A methionine on a strand near the C-terminus marks the binding site on this target, a ThiS family protein from Synechococcus sp. MEDNS5. Every structure and binding outcome here is a model's prediction, not a measurement.

The target sequence is MCAILVKILNLMSCTIDLPKIYMQELGLQDKPVISASNLEEVFNFMKITYPSIFDQLFDSTGSAKQYVAIFLNGKNIRDLSISNKLIEDDSIISFMIPIAGG

The starting design, an 86-residue minibinder, is MSAKEIVKEIAEKYVNKFVEIVESGGDSDDAMEAYDDAFYELEEKGLINEEVKNYLVFYFWDSFSPGGSEKSKKKLEKALEKVLNQ

Computed backbone of the complex, before any changes:
């Protein structure tokens, strides 16, 4: 009972929606789905698990690079409150970069 | 056609589509297709330079924030005015 309740309470499903070019670089066929409680945990997962694309998306200060946009459930993270960006179950975090004009 | 009219058409044809896809949880590649279509339409009209491209990108990125979207829209309009008046 307690282990099941802890799993239910701690299992916030988050899909990481990466551009196809990064999916191909990583050899991924499906968008990663992870357990996370907030945006910081998602970014830390990416830094540890996908360091090559993390370095392409974020600068050395931990901020997203100039032309990178990050959306949480369709909202640009710049427009969310400054409080901890909590992850609801079945959340989608999308990374977007402009490729046209290349 | 004026810069404001061009930006109005970009919003109606492409930015609204981008917002709809992103808000419905659609694939980021599908959403980015709307941006690509906007870019290529402007390119076909000879209206793309580095400044126009920059503000087009930010207009799409800021499209969910009324204050930010308005600033990016005005900068894109000014950039297009320069190209149209050369």
């Amino acid at each position: 009972m307690c282990a099941i309740l802890v799993k239910i309470l701690n299992l916030m499903s988050c899909t990481i929606d990466l551009p196809k070019i990064y999916m191909q670089e990583l050899g991924l066929q499906d968008k990663p789905v992870i357990s996370a409680s907030n945006l910081e945990e998602v970014f830390n997962f990416m830094k540890i698990t996908y360091p090559s694309i993390f370095d392409q998306l974020f600068d050395s200060t931990g901020s997203a690079k100039q032309y990178v946009a990050i959306f949480l459930n369709g909202k640009n993270i710049r427009d969310l409150s400054i409080s901890n960006k909590l992850i609801e179950d079945d959340s989608i975090i999308s990374f977007m970069i402009p490729i046209a004009g290349g | 056609m004026s810069a404001k009219e061009i930006v109005k058409e970009i919003a109606e044809k492409y930015v609204n589509k981008f917002v709809e896809i992103v808000e419905s949880g659609g694939d980021s590649d599908d959403a980015m297709e709307a941006y690509d279509d906007a870019f290529y339409e402007l390119e076909e009209k000879g209206l793309i330079n580095e400044e126009v491209k920059n503000y087009l990108v930010f207009y799409f990125w800021d499209s969910f924030s009324p204050g930010g979207s308005e600033k990016s829209k005005k900068k894109l309009e000014k950039a297009l005015e320069k190209v149209l008046n050369q």

That methionine, the target's Met96, is initially surrounded by side chains from all three binder helices. The second helix follows the target's tail from Pro98 to Gly101, and the third lies against its Tyr67. Each variant is compared with the working design, the best so far.

Changing binder tyrosine 40 to lysine makes the design less likely to bind, by the model. The ring rests on the target's Ala100, whereas the lysine variant has no reliable placement. A flexible, charged chain probably covers this small nonpolar residue poorly, and tyrosine stays.

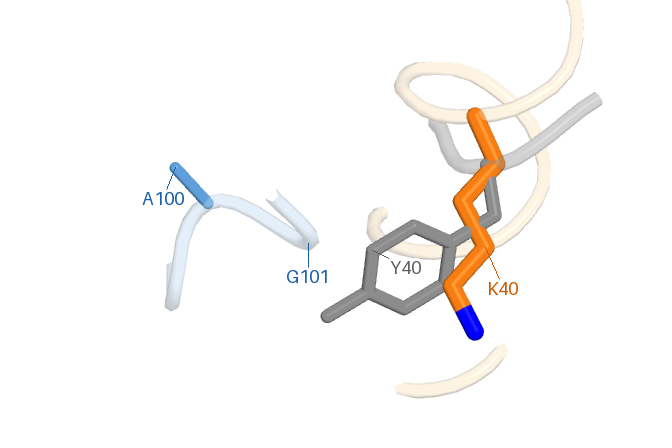
Tyrosine 40 to lysine near target Ala100 and Gly101, with the old side chain gray, the new one orange and the target blue. Throughout, dashed lines are the polar contacts of just the one model drawn; the text follows the consensus of the predictions, so the two can differ.

With phenylalanine 64 to valine, computed binding goes up, and this becomes the working design. Both side chains touch the target's Phe71 from a binder loop, but valine adds a backbone-to-backbone hydrogen bond with target Asn76, which binder Ser65 now bonds to as well. The smaller residue may let the loop settle closer.

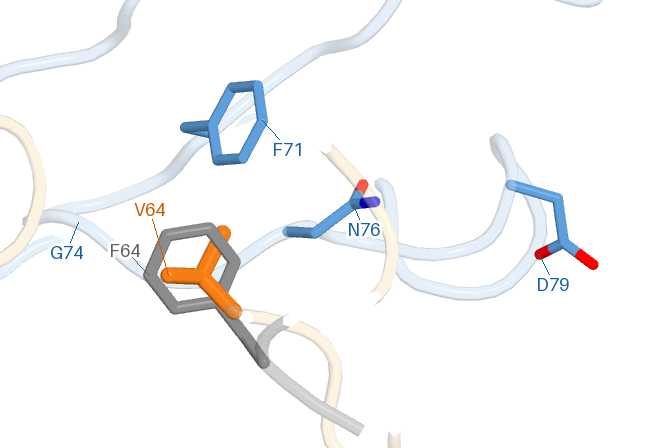
Phenylalanine 64 to valine beside target Phe71 and Asn76.

Tyrosine 35 to phenylalanine, in the second helix, ranks far worse and is dropped. Either ring lies on the target's Pro98, but binder Phe39 loses target Gly101, and binder Asn54 and Trp61 stop packing against target Tyr67. The missing hydroxyl has no evident target partner, so it may help position the binder's own helices.

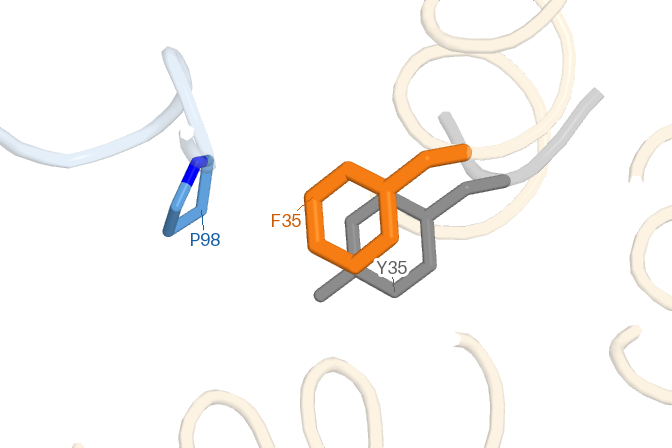
Tyrosine 35 to phenylalanine next to target Pro98.

Aspartate 36 to asparagine is predicted to bind much more weakly, so aspartate remains. The acid only grazes the target's Ile99, and the amide its Ala100. Elsewhere, binder Trp61 leaves target Phe71 and binder Asp62 approaches the like-charged target Asp79, but the contacts at position 36 do not explain so large a fall.

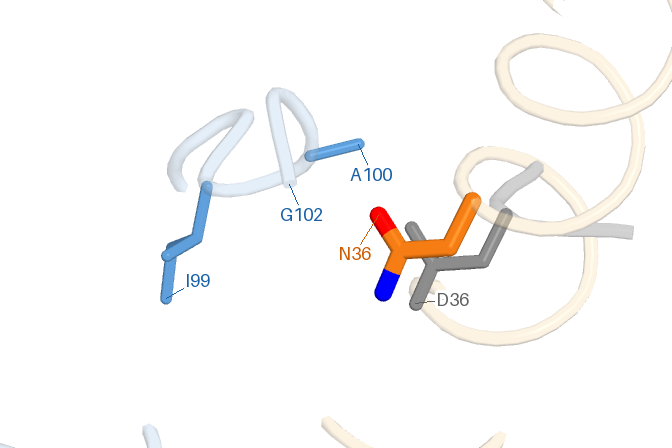
Aspartate 36 to asparagine near target Ile99 and Ala100.

Phenylalanine 39 to tyrosine ranks better and is carried forward. Phenylalanine reaches only the target's Gly101, while tyrosine covers Ala100 too. A ring with a polar tip plausibly suits this tail, where small side chains leave the backbone accessible. Binder Val22 and Ala31 also gain contact with target Met96, though binder Trp61 loses some packing.

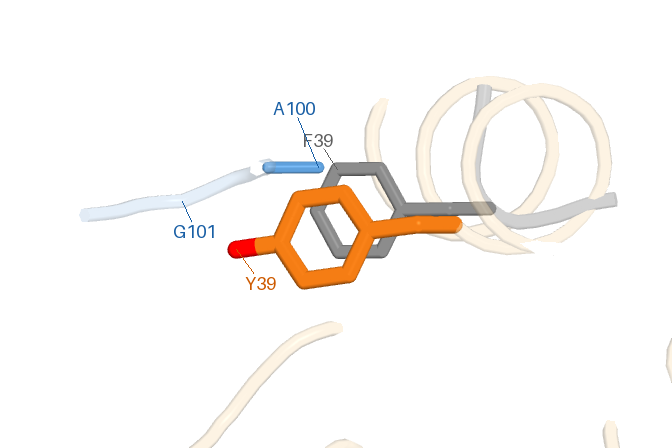
Phenylalanine 39 to tyrosine alongside target Ala100 and Gly101.

Together, valine 57 to isoleucine and tryptophan 61 to tyrosine are predicted to stabilize the complex, and both join the working design. In the third helix, Ile57 keeps the target's Tyr67 but gives up Pro98. Tyr61 retains tryptophan's hydrogen bond to the target's Tyr67 backbone, adds one to the Met96 backbone, and packs against Ala69 and Phe71. A hydroxyl can both donate and accept, which may suit this spot, although neither substitution is tested alone.

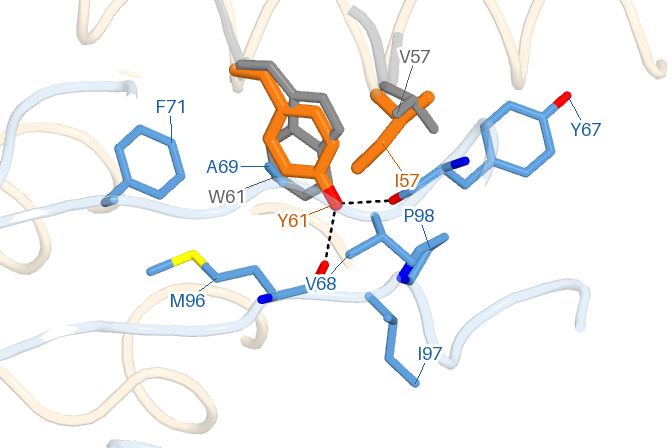
Valine 57 to isoleucine and tryptophan 61 to tyrosine among target Tyr67, Ala69, Phe71, Met96 and Pro98.

For tyrosine 39 to lysine with tyrosine 61 to isoleucine, computed binding drops sharply, and the pair is rejected. The model cannot settle on a binding arrangement. One ring disappears from the target's tail and another from between its Tyr67 and Met96 backbones, and either loss could be responsible.

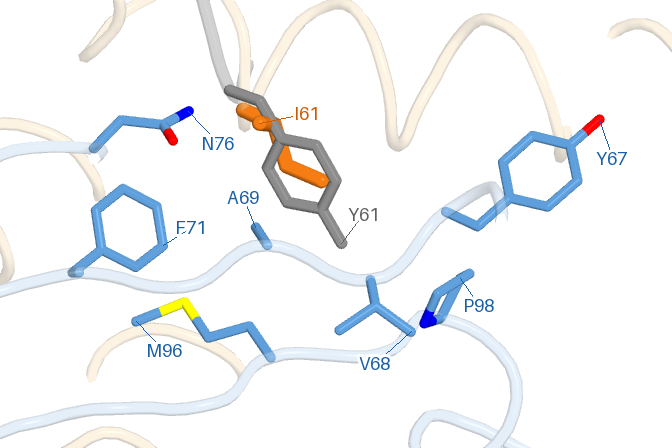
Tyrosine 61 to isoleucine near target Tyr67, Ala69 and Met96.

Combining aspartate 27 to proline with tyrosine 61 to alanine leaves the design far less likely to bind, by the model, and neither is kept. Again the placement is uncertain. Proline removes a binder loop's salt bridge to target Lys31, while alanine cannot reproduce tyrosine's side-chain hydrogen bonds or its reach to target Phe71.

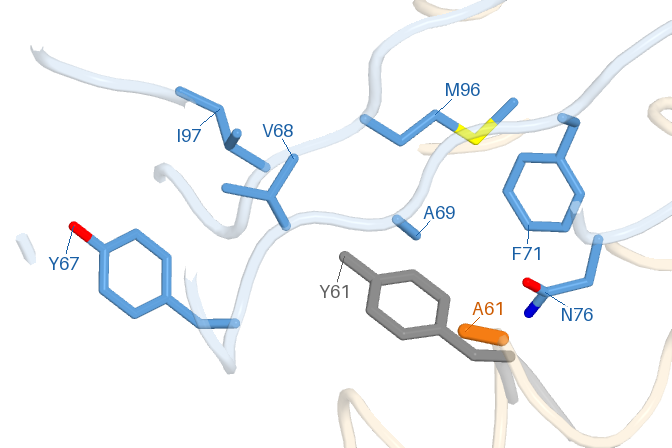
Tyrosine 61 to alanine near target Tyr67, Phe71 and Met96.

Glutamate 44 to lysine ranks about the same, so the working design stands. Neither side chain makes lasting contact with the target, which probably explains why reversing this charge on the second helix matters so little.

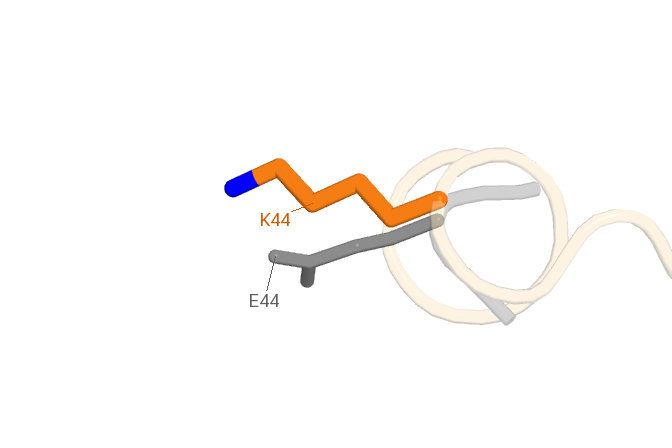
Glutamate 44 to lysine, with no target residue close enough to draw.

Valine 15 to leucine leaves computed binding essentially unchanged and is not adopted. This first-helix position is off the interface with either residue. Contacts appear elsewhere, including a hydrogen bond from binder Asp36 to the target's Ile99 backbone, without a net benefit.

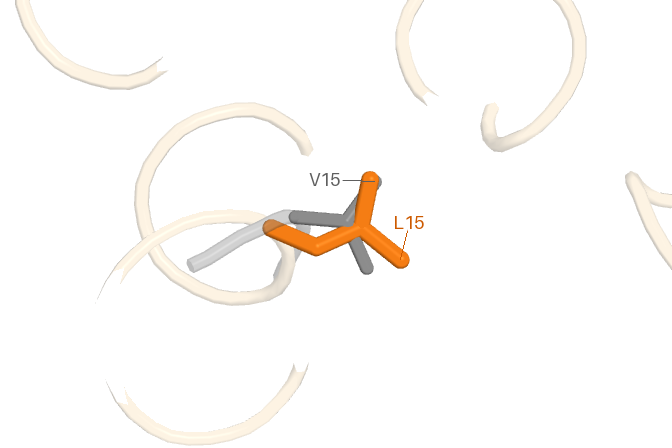
Valine 15 to leucine, with no target residue within drawing range.

Aspartate 27 to alanine is predicted to bind about as well, and aspartate is retained. The acid pairs with the target's Lys31 but also sits near its Asp17, while alanine hardly reaches either. Losing an attraction and a repulsion together may roughly cancel.

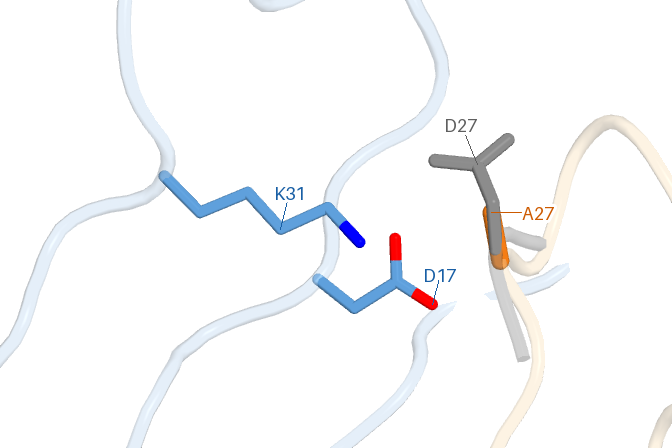
Aspartate 27 to alanine beside target Asp17 and Lys31.

Aspartate 29 to histidine is predicted to destabilize the complex and is set aside. Early in the second helix, aspartate touches the target's Pro19 and Lys20 and hydrogen bonds to the Lys20 backbone. Histidine keeps only the packing on Lys20, suggesting that a short acceptor fits better here.

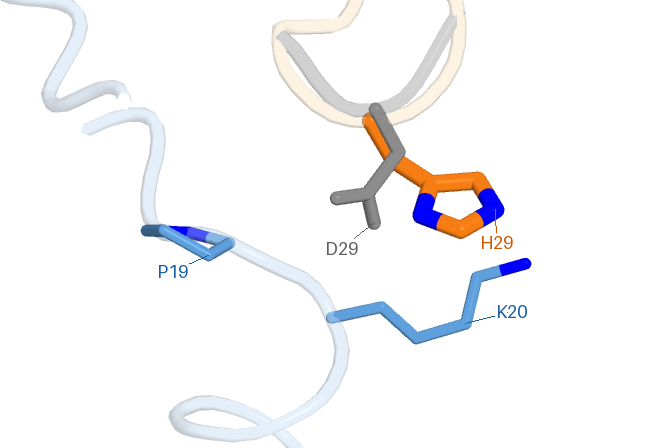
Aspartate 29 to histidine at target Pro19 and Lys20.

Glycine 68 to histidine ranks worse, so glycine stays. Glycine has no persistent target contact, whereas histidine packs against and hydrogen bonds to target Asp79. These additions do not explain the decline; perhaps the binder loop needs glycine's backbone freedom.

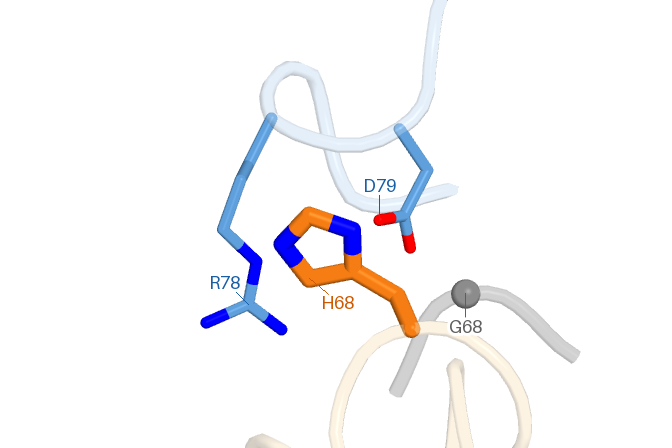
Glycine 68 to histidine near target Arg78 and Asp79.

With aspartate 27 to serine and methionine 32 to glutamine, computed binding falls steeply, and both are discarded. Ser27 scarcely touches the target. Gln32 keeps target Met96 but trades packing on Pro98 for a hydrogen bond to the Ile97 backbone, and binder Tyr61 loses its bond to the Met96 backbone. Since alanine is tolerated at 27, the likelier cause is a polar amide on a nonpolar patch, though this is not isolated.

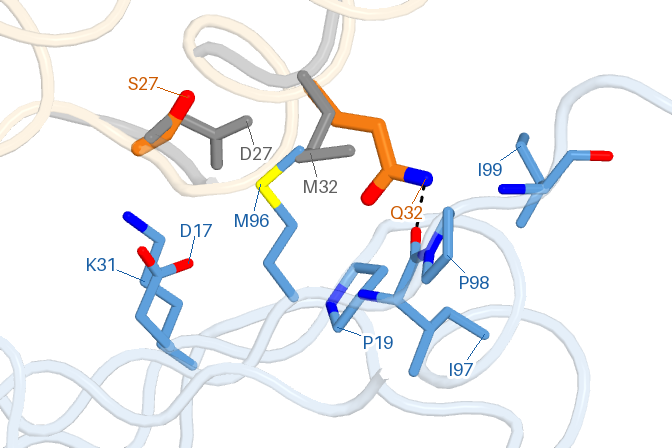
Methionine 32 to glutamine and aspartate 27 to serine near target Asp17, Lys31, Met96 and Pro98.

Serine 28 to glutamate is predicted to bind far more weakly and goes no further. At the start of the second helix, serine hydrogen bonds to the target's Asp17 through both backbone and side chain. Glutamate gives up those bonds and puts a negative charge beside that acid, which probably outweighs its new packing on target Pro19.

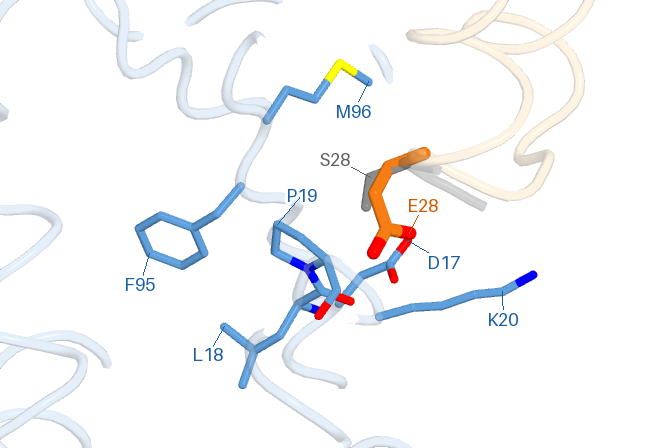
Serine 28 to glutamate beside target Asp17, Pro19 and Met96.

Aspartate 29 to glutamate plus tyrosine 61 to aspartate ranks much worse, leaving the working design as it is. No dependable complex emerges. The longer acid may miss the target's Lys20 backbone, and Asp61 brings charge to where a ring meets target Ala69 and Phe71. Their effects cannot be separated.

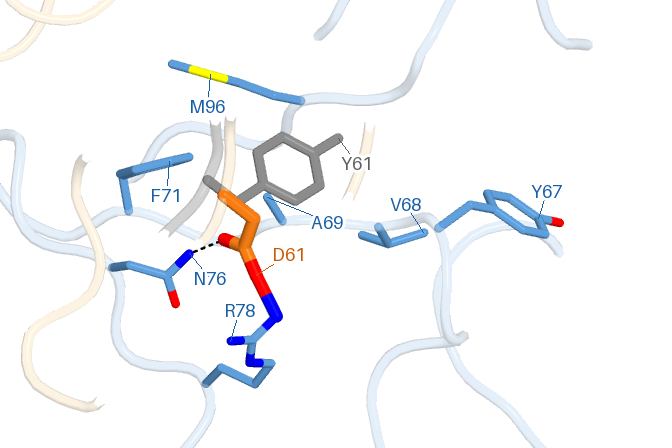
Tyrosine 61 to aspartate near target Ala69, Phe71 and Met96.

Phenylalanine 18 to glutamine with valine 64 to isoleucine is much less likely to bind, by the model, and is not kept. In the working design, Phe18 reaches from the first helix to target Met96, and Val64 touches target Phe71. The variant has no trustworthy pose, perhaps through lost hydrophobic packing at 18, altered fit at 64, or both.

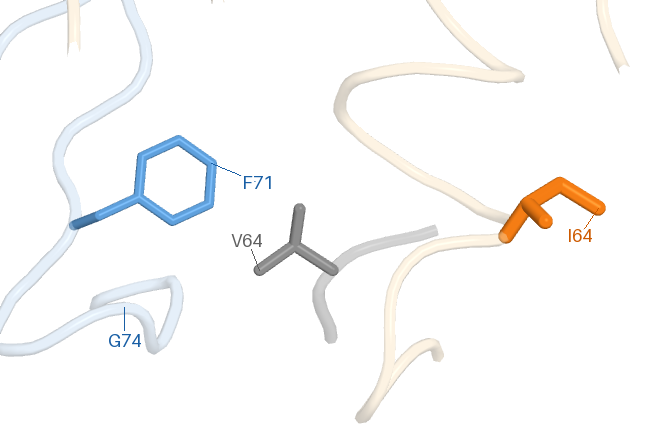
Valine 64 to isoleucine near target Phe71 and Gly74, with the variant laid onto the earlier design's pose.

Serine 28 to tyrosine and asparagine 54 to tryptophan together lower computed binding, so neither is taken up. Tyr28 packs against the target's Phe71, Ser94 and Met96, and Trp54 lies on its Gln66 and Tyr67, which asparagine only brushes. However, the hydrogen bonds to target Asp17 vanish, and binder Val22 leaves target Gly74 and Met96. The extra bulk apparently fails to repay those losses.

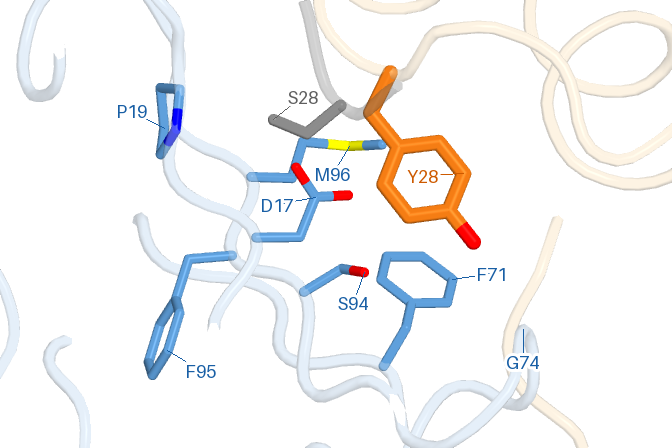
Serine 28 to tyrosine among target Asp17, Phe71, Ser94 and Met96.

Asparagine 54 to glutamine with serine 65 to proline is predicted to bind more tightly and becomes the working design. The longer Gln54 packs against the target's Tyr67. Pro65 exchanges serine's hydrogen bond to target Asp79 for a backbone bond to Asn76. Binder Tyr61 also bonds to Asn76 through its backbone, and binder Pro66 settles on target Lys75 and Asn76. Proline may stiffen the loop in a useful shape, but the credit belongs to the pair.

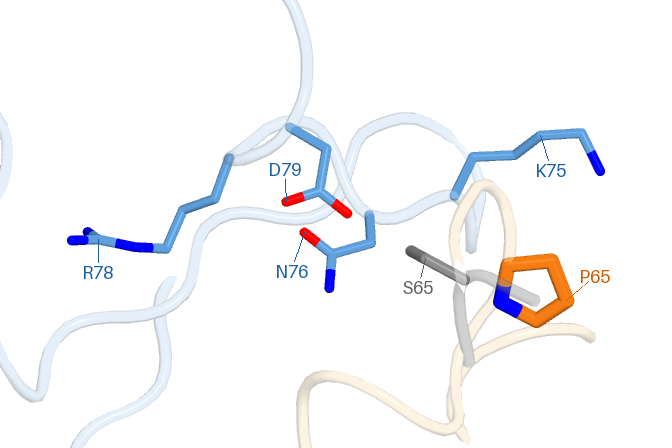
Serine 65 to proline near target Lys75, Asn76 and Asp79.

This last variant is the best overall, ranking far better than the start with a confidently predicted interface. It carries the substitutions Tyr39, Gln54, Ile57, Tyr61, Val64 and Pro65.

Its sequence is MSAKEIVKEIAEKYVNKFVEIVESGGDSDDAMEAYDDAYYELEEKGLINEEVKQYLIFYFYDSVPPGGSEKSKKKLEKALEKVLNQ

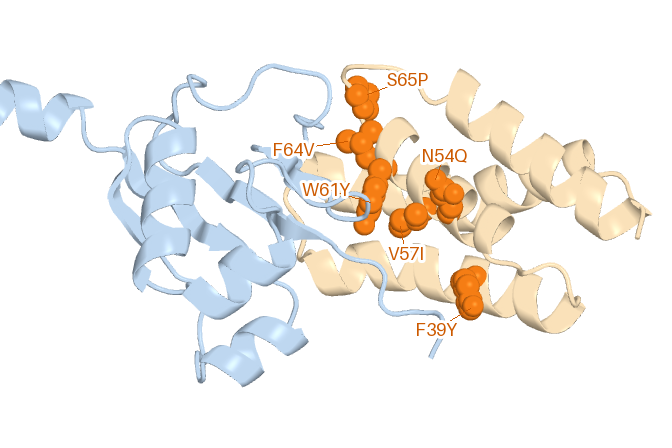
The final complex, with the target pale blue, the binder pale orange and side chains that differ from the start as orange spheres.

For this target, the predictions favor nonpolar cover over its Met96, Phe71 and Pro98, supplied by binder Phe18, Val22, Ala31, Met32 and Val64. Along the target's tail, they favor tyrosines at binder positions 35, 39 and 40, with aspartate at 36. Binder Tyr61 links the target's Tyr67 and Met96 backbones, while Gln54, Ile57 and Phe58 lie against the Tyr67 residue. Short polar side chains suit the edge, with binder Ser28 at target Asp17 and binder Asp29 at target Lys20. The binder loop fares best with Val64 and Pro65, its backbone meeting target Asn76, and with glycine kept at 68.

The predictions argue against an acid or a bulky residue at binder position 28, and against lysine at 40 or histidine at 29. Polar replacements at 18 and 32 and nonaromatic ones at 61 also fare badly, though always alongside another substitution. Positions 15, 27 and 44 tolerate the single changes tried, while at 35 and 36 even a close chemical relative sharply reduces predicted binding.